Editing a minibinder against a DUF2267 domain-containing protein

The starting design is a helical minibinder of 73 residues that rests its first and third helices on its target, a DUF2267 domain-containing protein from Hyphomicrobiales. All structures here, and all gains, losses and ties, are computed estimates rather than measurements.

Starting design: VNDLEENLKVFRYLSRKLSDKRSFRELIRQIRRLFRRVLEGEGDPAVIAELQALLFQMIEHVIDNEDEEEDDD

Target, possibly one domain of the full protein: MAQLRMFAEEAPPPPAATVDPERVRRKLAAFLAEVRESGAQGLSLERRRLIETVVPQMTRWLPKDEAERTRKAFSEALAA

Backbone model:
Amino acid sequence: MAQLRMFAEEAPPPPAATVDPERVRRKLAAFLAEVRESGAQGLSLERRRLIETVVPQMTRWLPKDEAERTRKAFSEALAA
Amino acid sequence: VNDLEENLKVFRYLSRKLSDKRSFRELIRQIRRLFRRVLEGEGDPAVIAELQALLFQMIEHVIDNEDEEEDDD
């Protein structure tokens, strides 16, 4: 018996995805540009709800100062 | 706390967006199991970090699907 790997074969856990802040910035910038270009009333209700739901979560991956500026920019753009 | 409740709201919204896509069912089940562990008091930092990473992965899938389906032609 040269080698024993006697564990139930567990499905490997999905690889922990490292979140790249630059990728987050690109997606947020695209959303912000869309909101500014369309205006809040130019977005469908479903699109606006998606943006309002995901943006706070996405900003968690940014430095705190950048996250606050980004959330403020979205709040101002959606109020306009 | 507030982060957990916000994470649950986001997860429920995203799950509804992905509910009919079979390829995402395992991701949804994994996230749901991690939420259950946190709610039952088994939320050590490693569990919370995995939960947040999987939620972001789910967010990316929803965003990409919405953008691609709308702009196919």

Binder helix 3 lays Phe56, Ile59 and Ile63 on a largely nonpolar patch formed by target Val19, Val24, Phe31, Val54, Gln57, Met58 and Trp61. Alongside, binder Glu60 and Asp64 form salt bridges with target Arg23 and Lys27, respectively, and binder Glu66 leans on target Leu50.

On helix 1, binder Val10 sits against target Thr53 and Gln57, while binder Tyr13 covers target Arg49, Leu50 and Thr53 and hydrogen-bonds to the Leu50 backbone. Binder Asn7 hydrogen-bonds to target Gln57, and binder Asp3 pairs with target Arg60. Each round edits the incumbent, the best binder design so far.

1. Does the Phe56 to Val variant bind the target more tightly than the starting design? Prediction: No, modelled binding is weaker, and the edit is dropped. The phenyl ring spans target Val19, Val24, Met58 and Trp61. The variant has no reliable pose, but valine is probably too short to cover that patch.

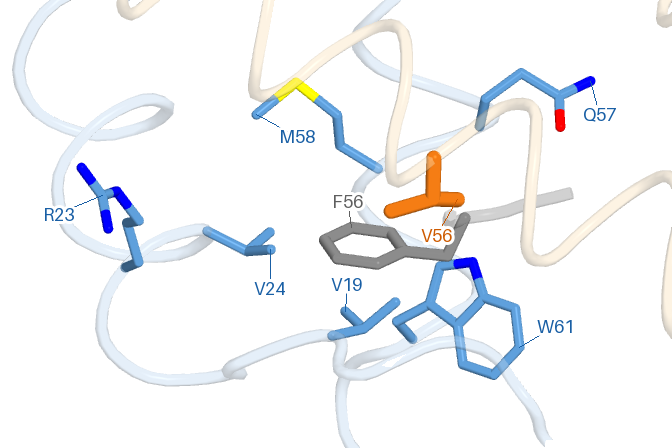
Phe56 to Val near target Val19, Val24, Met58 and Trp61, with the old side chain gray, the new one orange and target residues blue. These views use one predicted model apiece and draw its polar contacts as dashes; only those that persist from model to model count as bonds in the text.

2. Which way do Glu6 to Met and Val10 to Thr shift affinity? Prediction: Neither way; affinity is likely unchanged, and the incumbent stays. Binder Glu6 only grazes target Gln57, whereas Met6 makes a backbone hydrogen bond with it. Threonine, shaped much like valine, keeps the packing against target Thr53 and Gln57 and adds a hydrogen bond to the latter. The new bonds may merely replace bonds to water.

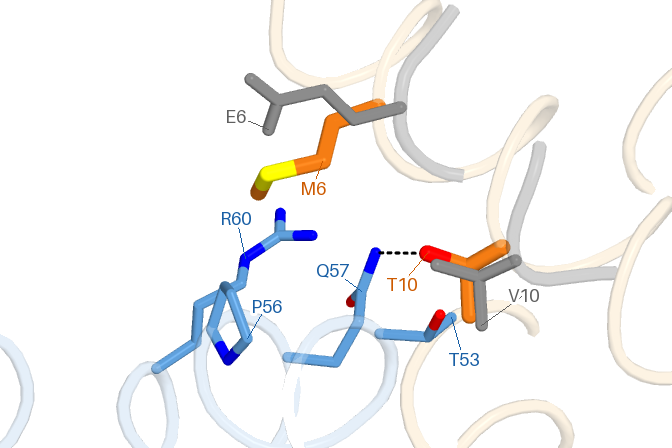
Glu6 to Met and Val10 to Thr, near target Thr53, Pro56, Gln57 and Arg60.

3. Is a variant with Ile59 to Lys and Ile63 to Val likely to gain or lose affinity? Prediction: Likely to lose a great deal, so neither edit is kept. Binder Ile59 nestles against target Val54, Gln57 and Met58, and binder Ile63 against target Phe31 and Met58. No dependable pose emerges. A charge in this greasy patch and a shorter neighbor could both contribute.

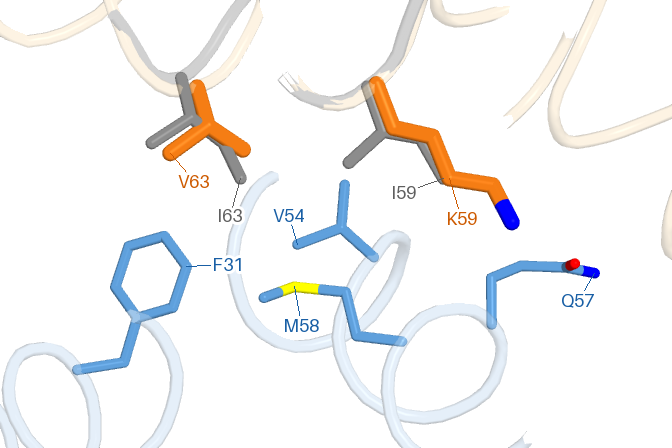
Ile59 to Lys and Ile63 to Val, overlaid on the earlier pose near target Phe31, Val54, Gln57 and Met58.

4. Does Ile59 to Arg tighten binding? Prediction: No, computed binding is far weaker, and the incumbent stands. Isoleucine fits against target Val54, Gln57 and Met58, while the arginine variant cannot be placed with confidence. This single edit suggests that the site resists a long, charged side chain, which also fits the lysine result.

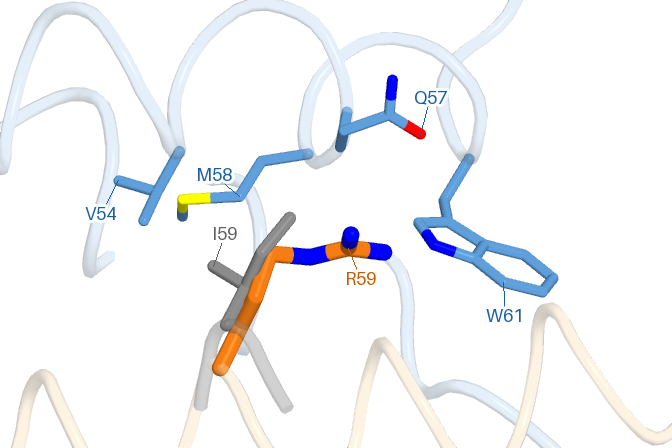
Ile59 to Arg beside target Val54, Gln57, Met58 and Trp61.

5. In which direction does Gln52 to His move affinity? Prediction: Upward; affinity likely rises, and the variant becomes the incumbent. Glutamine hardly reaches target Arg60 and Trp61, but histidine settles against both. Its small, flat ring plausibly suits their flat guanidinium and indole groups. The gain comes even though binder Asp3 loses its salt bridge to target Arg60.

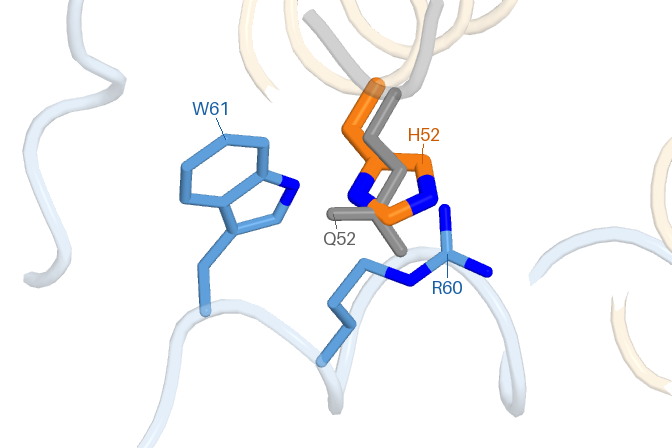
Gln52 to His beside target Arg60 and Trp61.

6. Should His52 to Phe gain or lose affinity? Prediction: A large loss is expected, so His52 stays. Histidine lies against target Arg60 and Trp61, whereas the phenylalanine variant finds no trustworthy pose. An aromatic ring alone is apparently not enough; histidine's smaller size or polar nitrogens may matter.

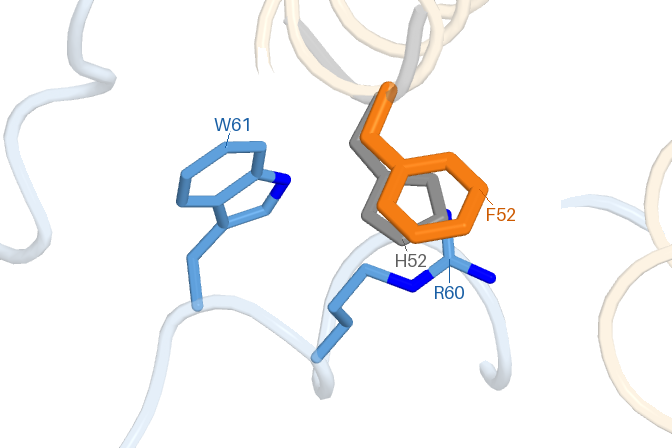
His52 to Phe, overlaid on the earlier pose near target Arg60 and Trp61.

7. With Leu14 to Lys and Asp64 to Trp, does the binder hold the target more tightly? Prediction: No, predicted binding is much weaker, and both edits are discarded. Binder Leu14 just brushes target Val54, and binder Asp64 pairs with target Lys27. The variant's pose is uncertain. Tryptophan cannot form that salt bridge, and lysine puts charge near a nonpolar surface, so either edit could be responsible.

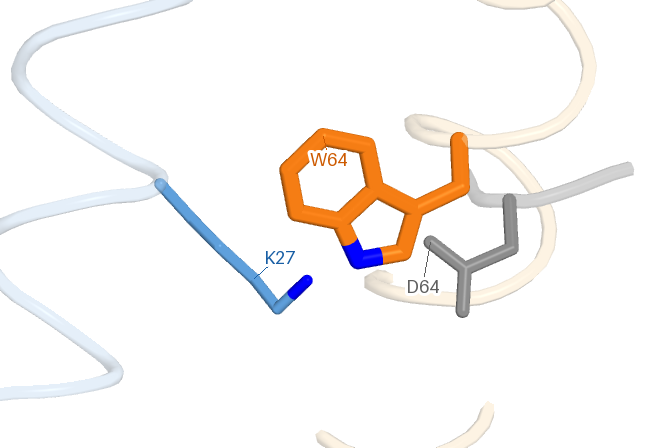
Asp64 to Trp, overlaid on the earlier pose near target Lys27.

8. How do Ala49 to His and Phe56 to Tyr shift affinity? Prediction: Upward; affinity likely rises, and both join the incumbent. Binder Ala49 has no lasting contact, while His49 meets target Trp61 and hydrogen-bonds to the backbone of target Ala17. Binder Phe56 at this stage covers target Val19, Val24 and Met58; tyrosine keeps these and reaches Trp61 too. Fuller coverage of the tryptophan may explain the gain, though neither edit is tested alone.

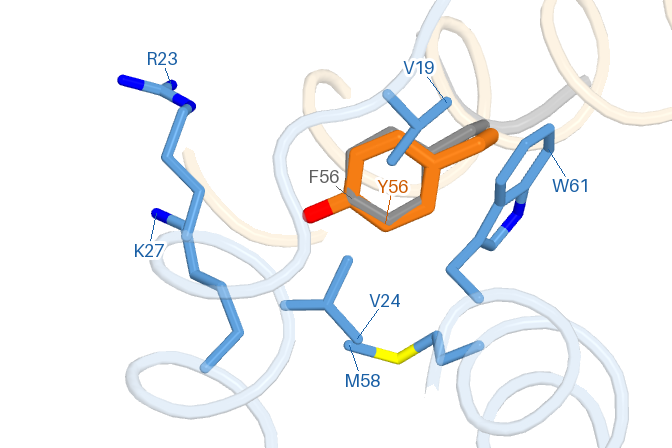
Phe56 to Tyr among target Val19, Val24, Met58 and Trp61.

9. Is affinity likely gained or lost with Tyr13 to Leu and Ile59 to Val? Prediction: Likely lost, and the incumbent remains. Binder Leu13 still touches target Thr53 but gives up tyrosine's packing with Arg49 and Leu50 and its backbone hydrogen bond. Binder Val59 retains target Val54 and Met58 but misses Gln57. Binder His49 also loses its bond to target Ala17, and binder Asp67 its salt bridge to target Arg47. The two smaller side chains seem to loosen the wider fit.

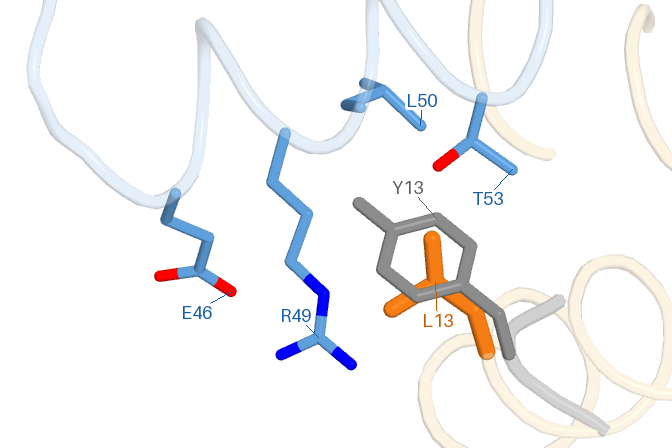
Tyr13 to Leu near target Glu46, Arg49, Leu50 and Thr53.

10. Does the Glu68 to Ala variant bind more tightly than the incumbent? Prediction: No, modelled binding is essentially unchanged, and the edit is not adopted. Neither side chain makes steady contact with the target from this spot late in helix 3, so there is probably little to gain or lose.

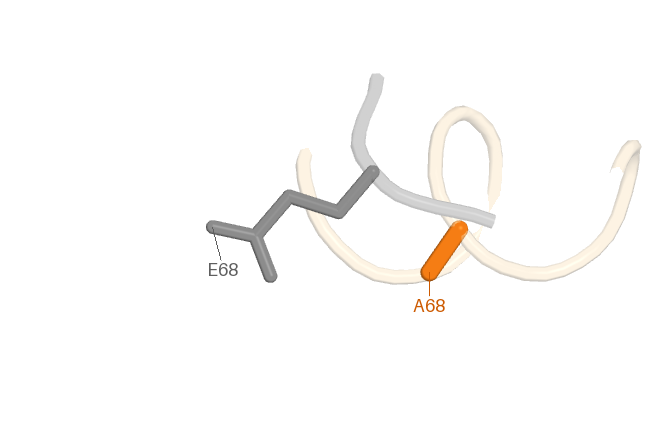
Glu68 to Ala, with no target residue near enough to draw.

11. Which way does affinity move with Arg37 to Lys and Glu66 to Ala? Prediction: Upward; affinity likely rises, and both edits carry forward. Binder position 37, on helix 2, has no steady target contact before or after. Binder Glu66 by now forms a salt bridge with target Arg47, while alanine only skims target Arg47 and Leu50. These contacts do not explain the improvement, and neither edit can take the credit alone.

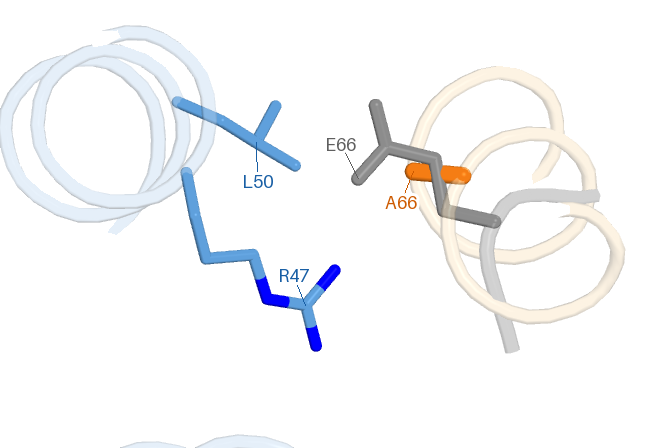
Glu66 to Ala beside target Arg47 and Leu50.

12. Would Tyr13 to His with Ala53 to Pro gain or lose affinity? Prediction: Likely to lose heavily; the incumbent is retained. Binder Tyr13 covers target Arg49, Leu50 and Thr53, and binder Ala53 tucks against target Ala17 and Trp61. The variant lacks a reliable pose. Histidine may fall short of tyrosine's hydrogen bond, and proline may distort helix 3.

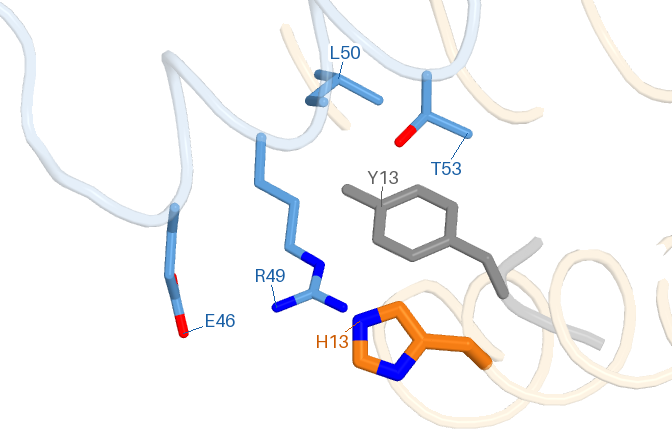
Tyr13 to His, overlaid on the earlier pose near target Glu46, Arg49, Leu50 and Thr53.

13. Does changing binder Gln57 to Trp give tighter binding? Prediction: No, computed binding is weaker, so glutamine stays. It hydrogen-bonds to the backbone of Ala16 in a target loop, whereas tryptophan rests on target Pro14 and Pro15. Aromatic rings often sit well on prolines, but here that apparently does not repay the lost bond.

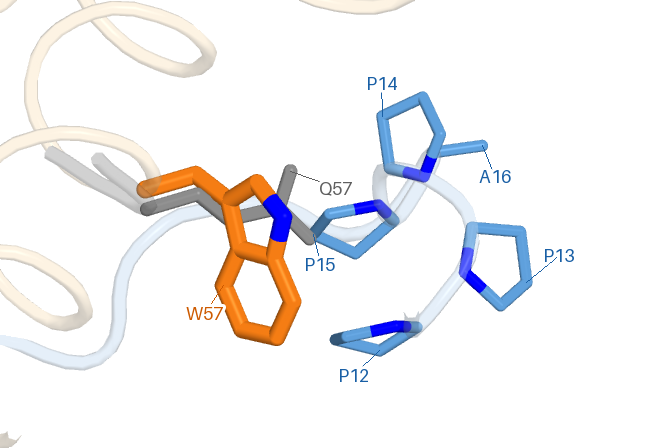
Binder Gln57 to Trp beside the target stretch from Pro12 through Ala16.

14. In which direction does Val10 to Pro shift affinity? Prediction: Downward; affinity likely drops, and valine is kept. Valine meets target Thr53 and Gln57, while proline keeps only Gln57. Binder Glu6 gains a backbone hydrogen bond with target Gln57, but reduced packing and proline's strain on a helix probably outweigh it.

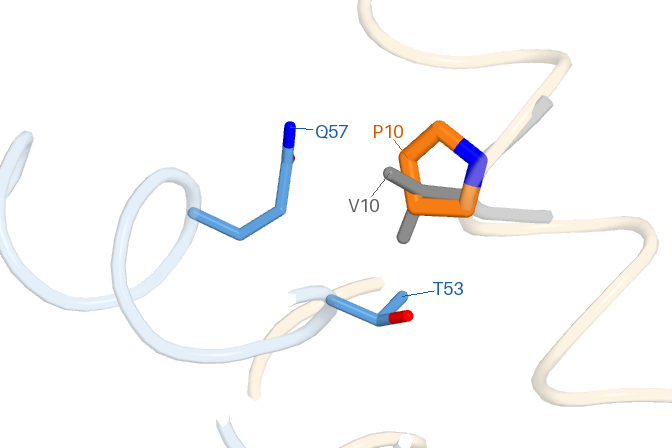
Val10 to Pro beside target Thr53 and Gln57.

15. Are Asp3 to Glu and Gln30 to Arg likely to add or cost affinity? Prediction: Likely neither; affinity probably holds, and the incumbent stays. Neither original residue has a steady target contact at this stage. The longer Glu3 restores a salt bridge to target Arg60, and binder Arg30 grazes target Pro15. Such peripheral contacts may be worth little in competition with water.

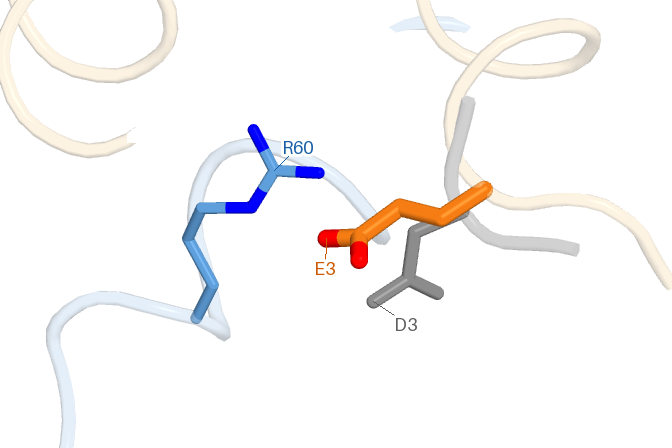
Asp3 to Glu beside target Arg60.

16. Is binding tighter with Val10 to His and Leu55 to Glu? Prediction: No, it is expected to be far weaker, and both edits are set aside. Binder Val10 fits against target Thr53 and Gln57, the latter also lightly touched by binder Leu55. The variant cannot be reliably positioned. Histidine could crowd the site, or glutamate could bring charge into a sheltered spot.

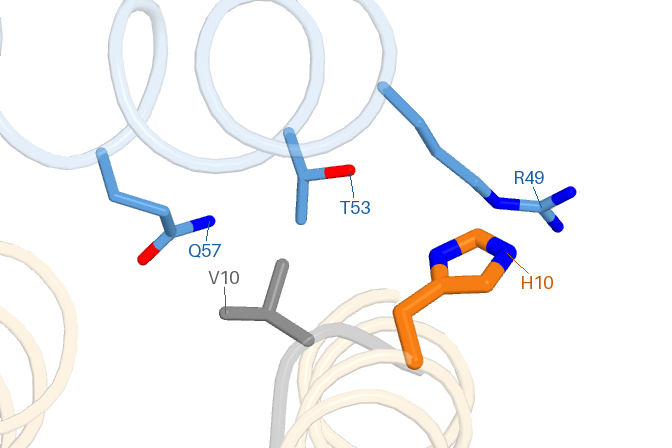
Val10 to His, overlaid on the earlier pose near target Arg49, Thr53 and Gln57.

17. Where do Glu6 to Leu and Glu60 to Asp take affinity? Prediction: Downward; affinity likely drops sharply, and neither is kept. Binder position 6 scarcely meets target Gln57 either way. Binder Glu60 lies along target Arg23 and Lys27, with a salt bridge to Arg23; the shorter aspartate bridges to both but loses the packing. Binder Asp3 regains its salt bridge to target Arg60, yet hydrogen bonds vanish from binder Asn7 to target Arg60 and from binder Tyr13 to target Leu50. Extra charge pairs seem a poor substitute for a close fit.

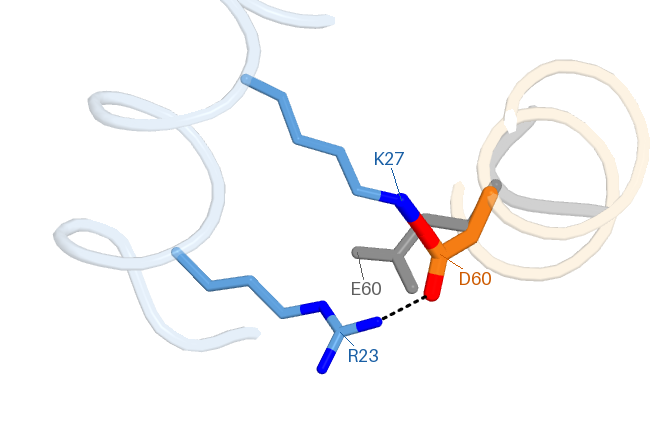
Glu60 to Asp beside target Arg23 and Lys27.

18. Does a variant with Ala53 to Lys and Asp67 to Asn stand to gain or lose affinity? Prediction: Likely neither; predicted affinity holds, and the incumbent continues. Binder Lys53 keeps alanine's contact with target Trp61 but not with Ala17. Binder Asn67 replaces the salt bridge to target Arg47 with a hydrogen bond. Each site retains a partner, which may be why so little changes.

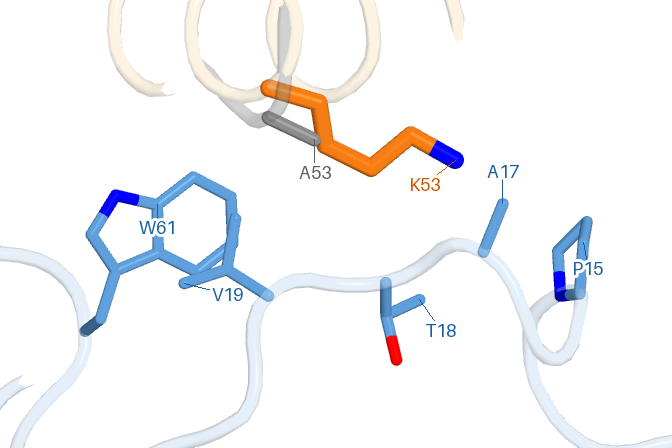
Ala53 to Lys near target Pro15, Ala17, Val19 and Trp61.

19. Do Ala53 to Gly and Glu60 to Ser make binding tighter? Prediction: No, modelled binding is far weaker, and the incumbent is unchanged. Binder Gly53 loses target Ala17 and hardly reaches Trp61. Binder Ser60 loses the packing and salt bridge with target Arg23 and only brushes Lys27. Both edits remove contact surface, and glycine may also destabilize the helix.

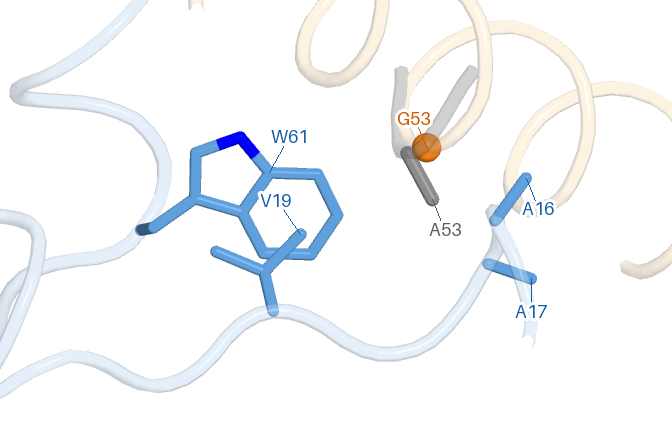
Ala53 to Gly near target Ala16, Ala17, Val19 and Trp61.

The best design is the incumbent from round 11, carrying Arg37 to Lys, Ala49 to His, Gln52 to His, Phe56 to Tyr and Glu66 to Ala. It is predicted to bind far better than the start, with a confidently modelled interface.

Final design: VNDLEENLKVFRYLSRKLSDKRSFRELIRQIRRLFRKVLEGEGDPAVIHELHALLYQMIEHVIDNADEEEDDD

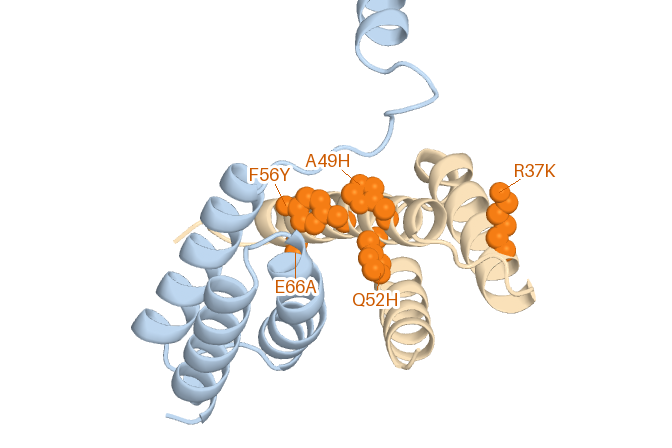
The whole final complex, with the target pale blue, the binder pale orange and side chains that differ from the start as orange spheres.

The predictions favor a nonpolar center on binder helix 3: an aromatic ring at 56 over target Val19, Val24, Met58 and Trp61, and isoleucines at 59 and 63 around target Met58. Near target Trp61, they favor histidine at binder position 52, the only gain traced to a single edit. Binder His49 and Tyr56 help as a pair, as do Lys37 and Ala66, the latter for unclear reasons.

Around that center, the favored design keeps binder Glu60 and Asp64 facing target Arg23 and Lys27, and binder Gln57 bonded to the target loop. On helix 1 it keeps a compact valine at 10, where threonine appears tolerated, and Tyr13 for both packing and a hydrogen bond. Binder Asn7, Lys17 and Asp67 add polar links to target Arg60, Glu46 and Arg47, respectively.

The predictions argue against positive charge at binder position 59, valine at 56, phenylalanine at 52, tryptophan at 57 and proline in the contacting helices. Shortening Tyr13 or Glu60 also looks risky, though that evidence comes from paired edits. Added salt bridges and hydrogen bonds at the rim bring no dependable predicted gain, so preserving close packing comes first.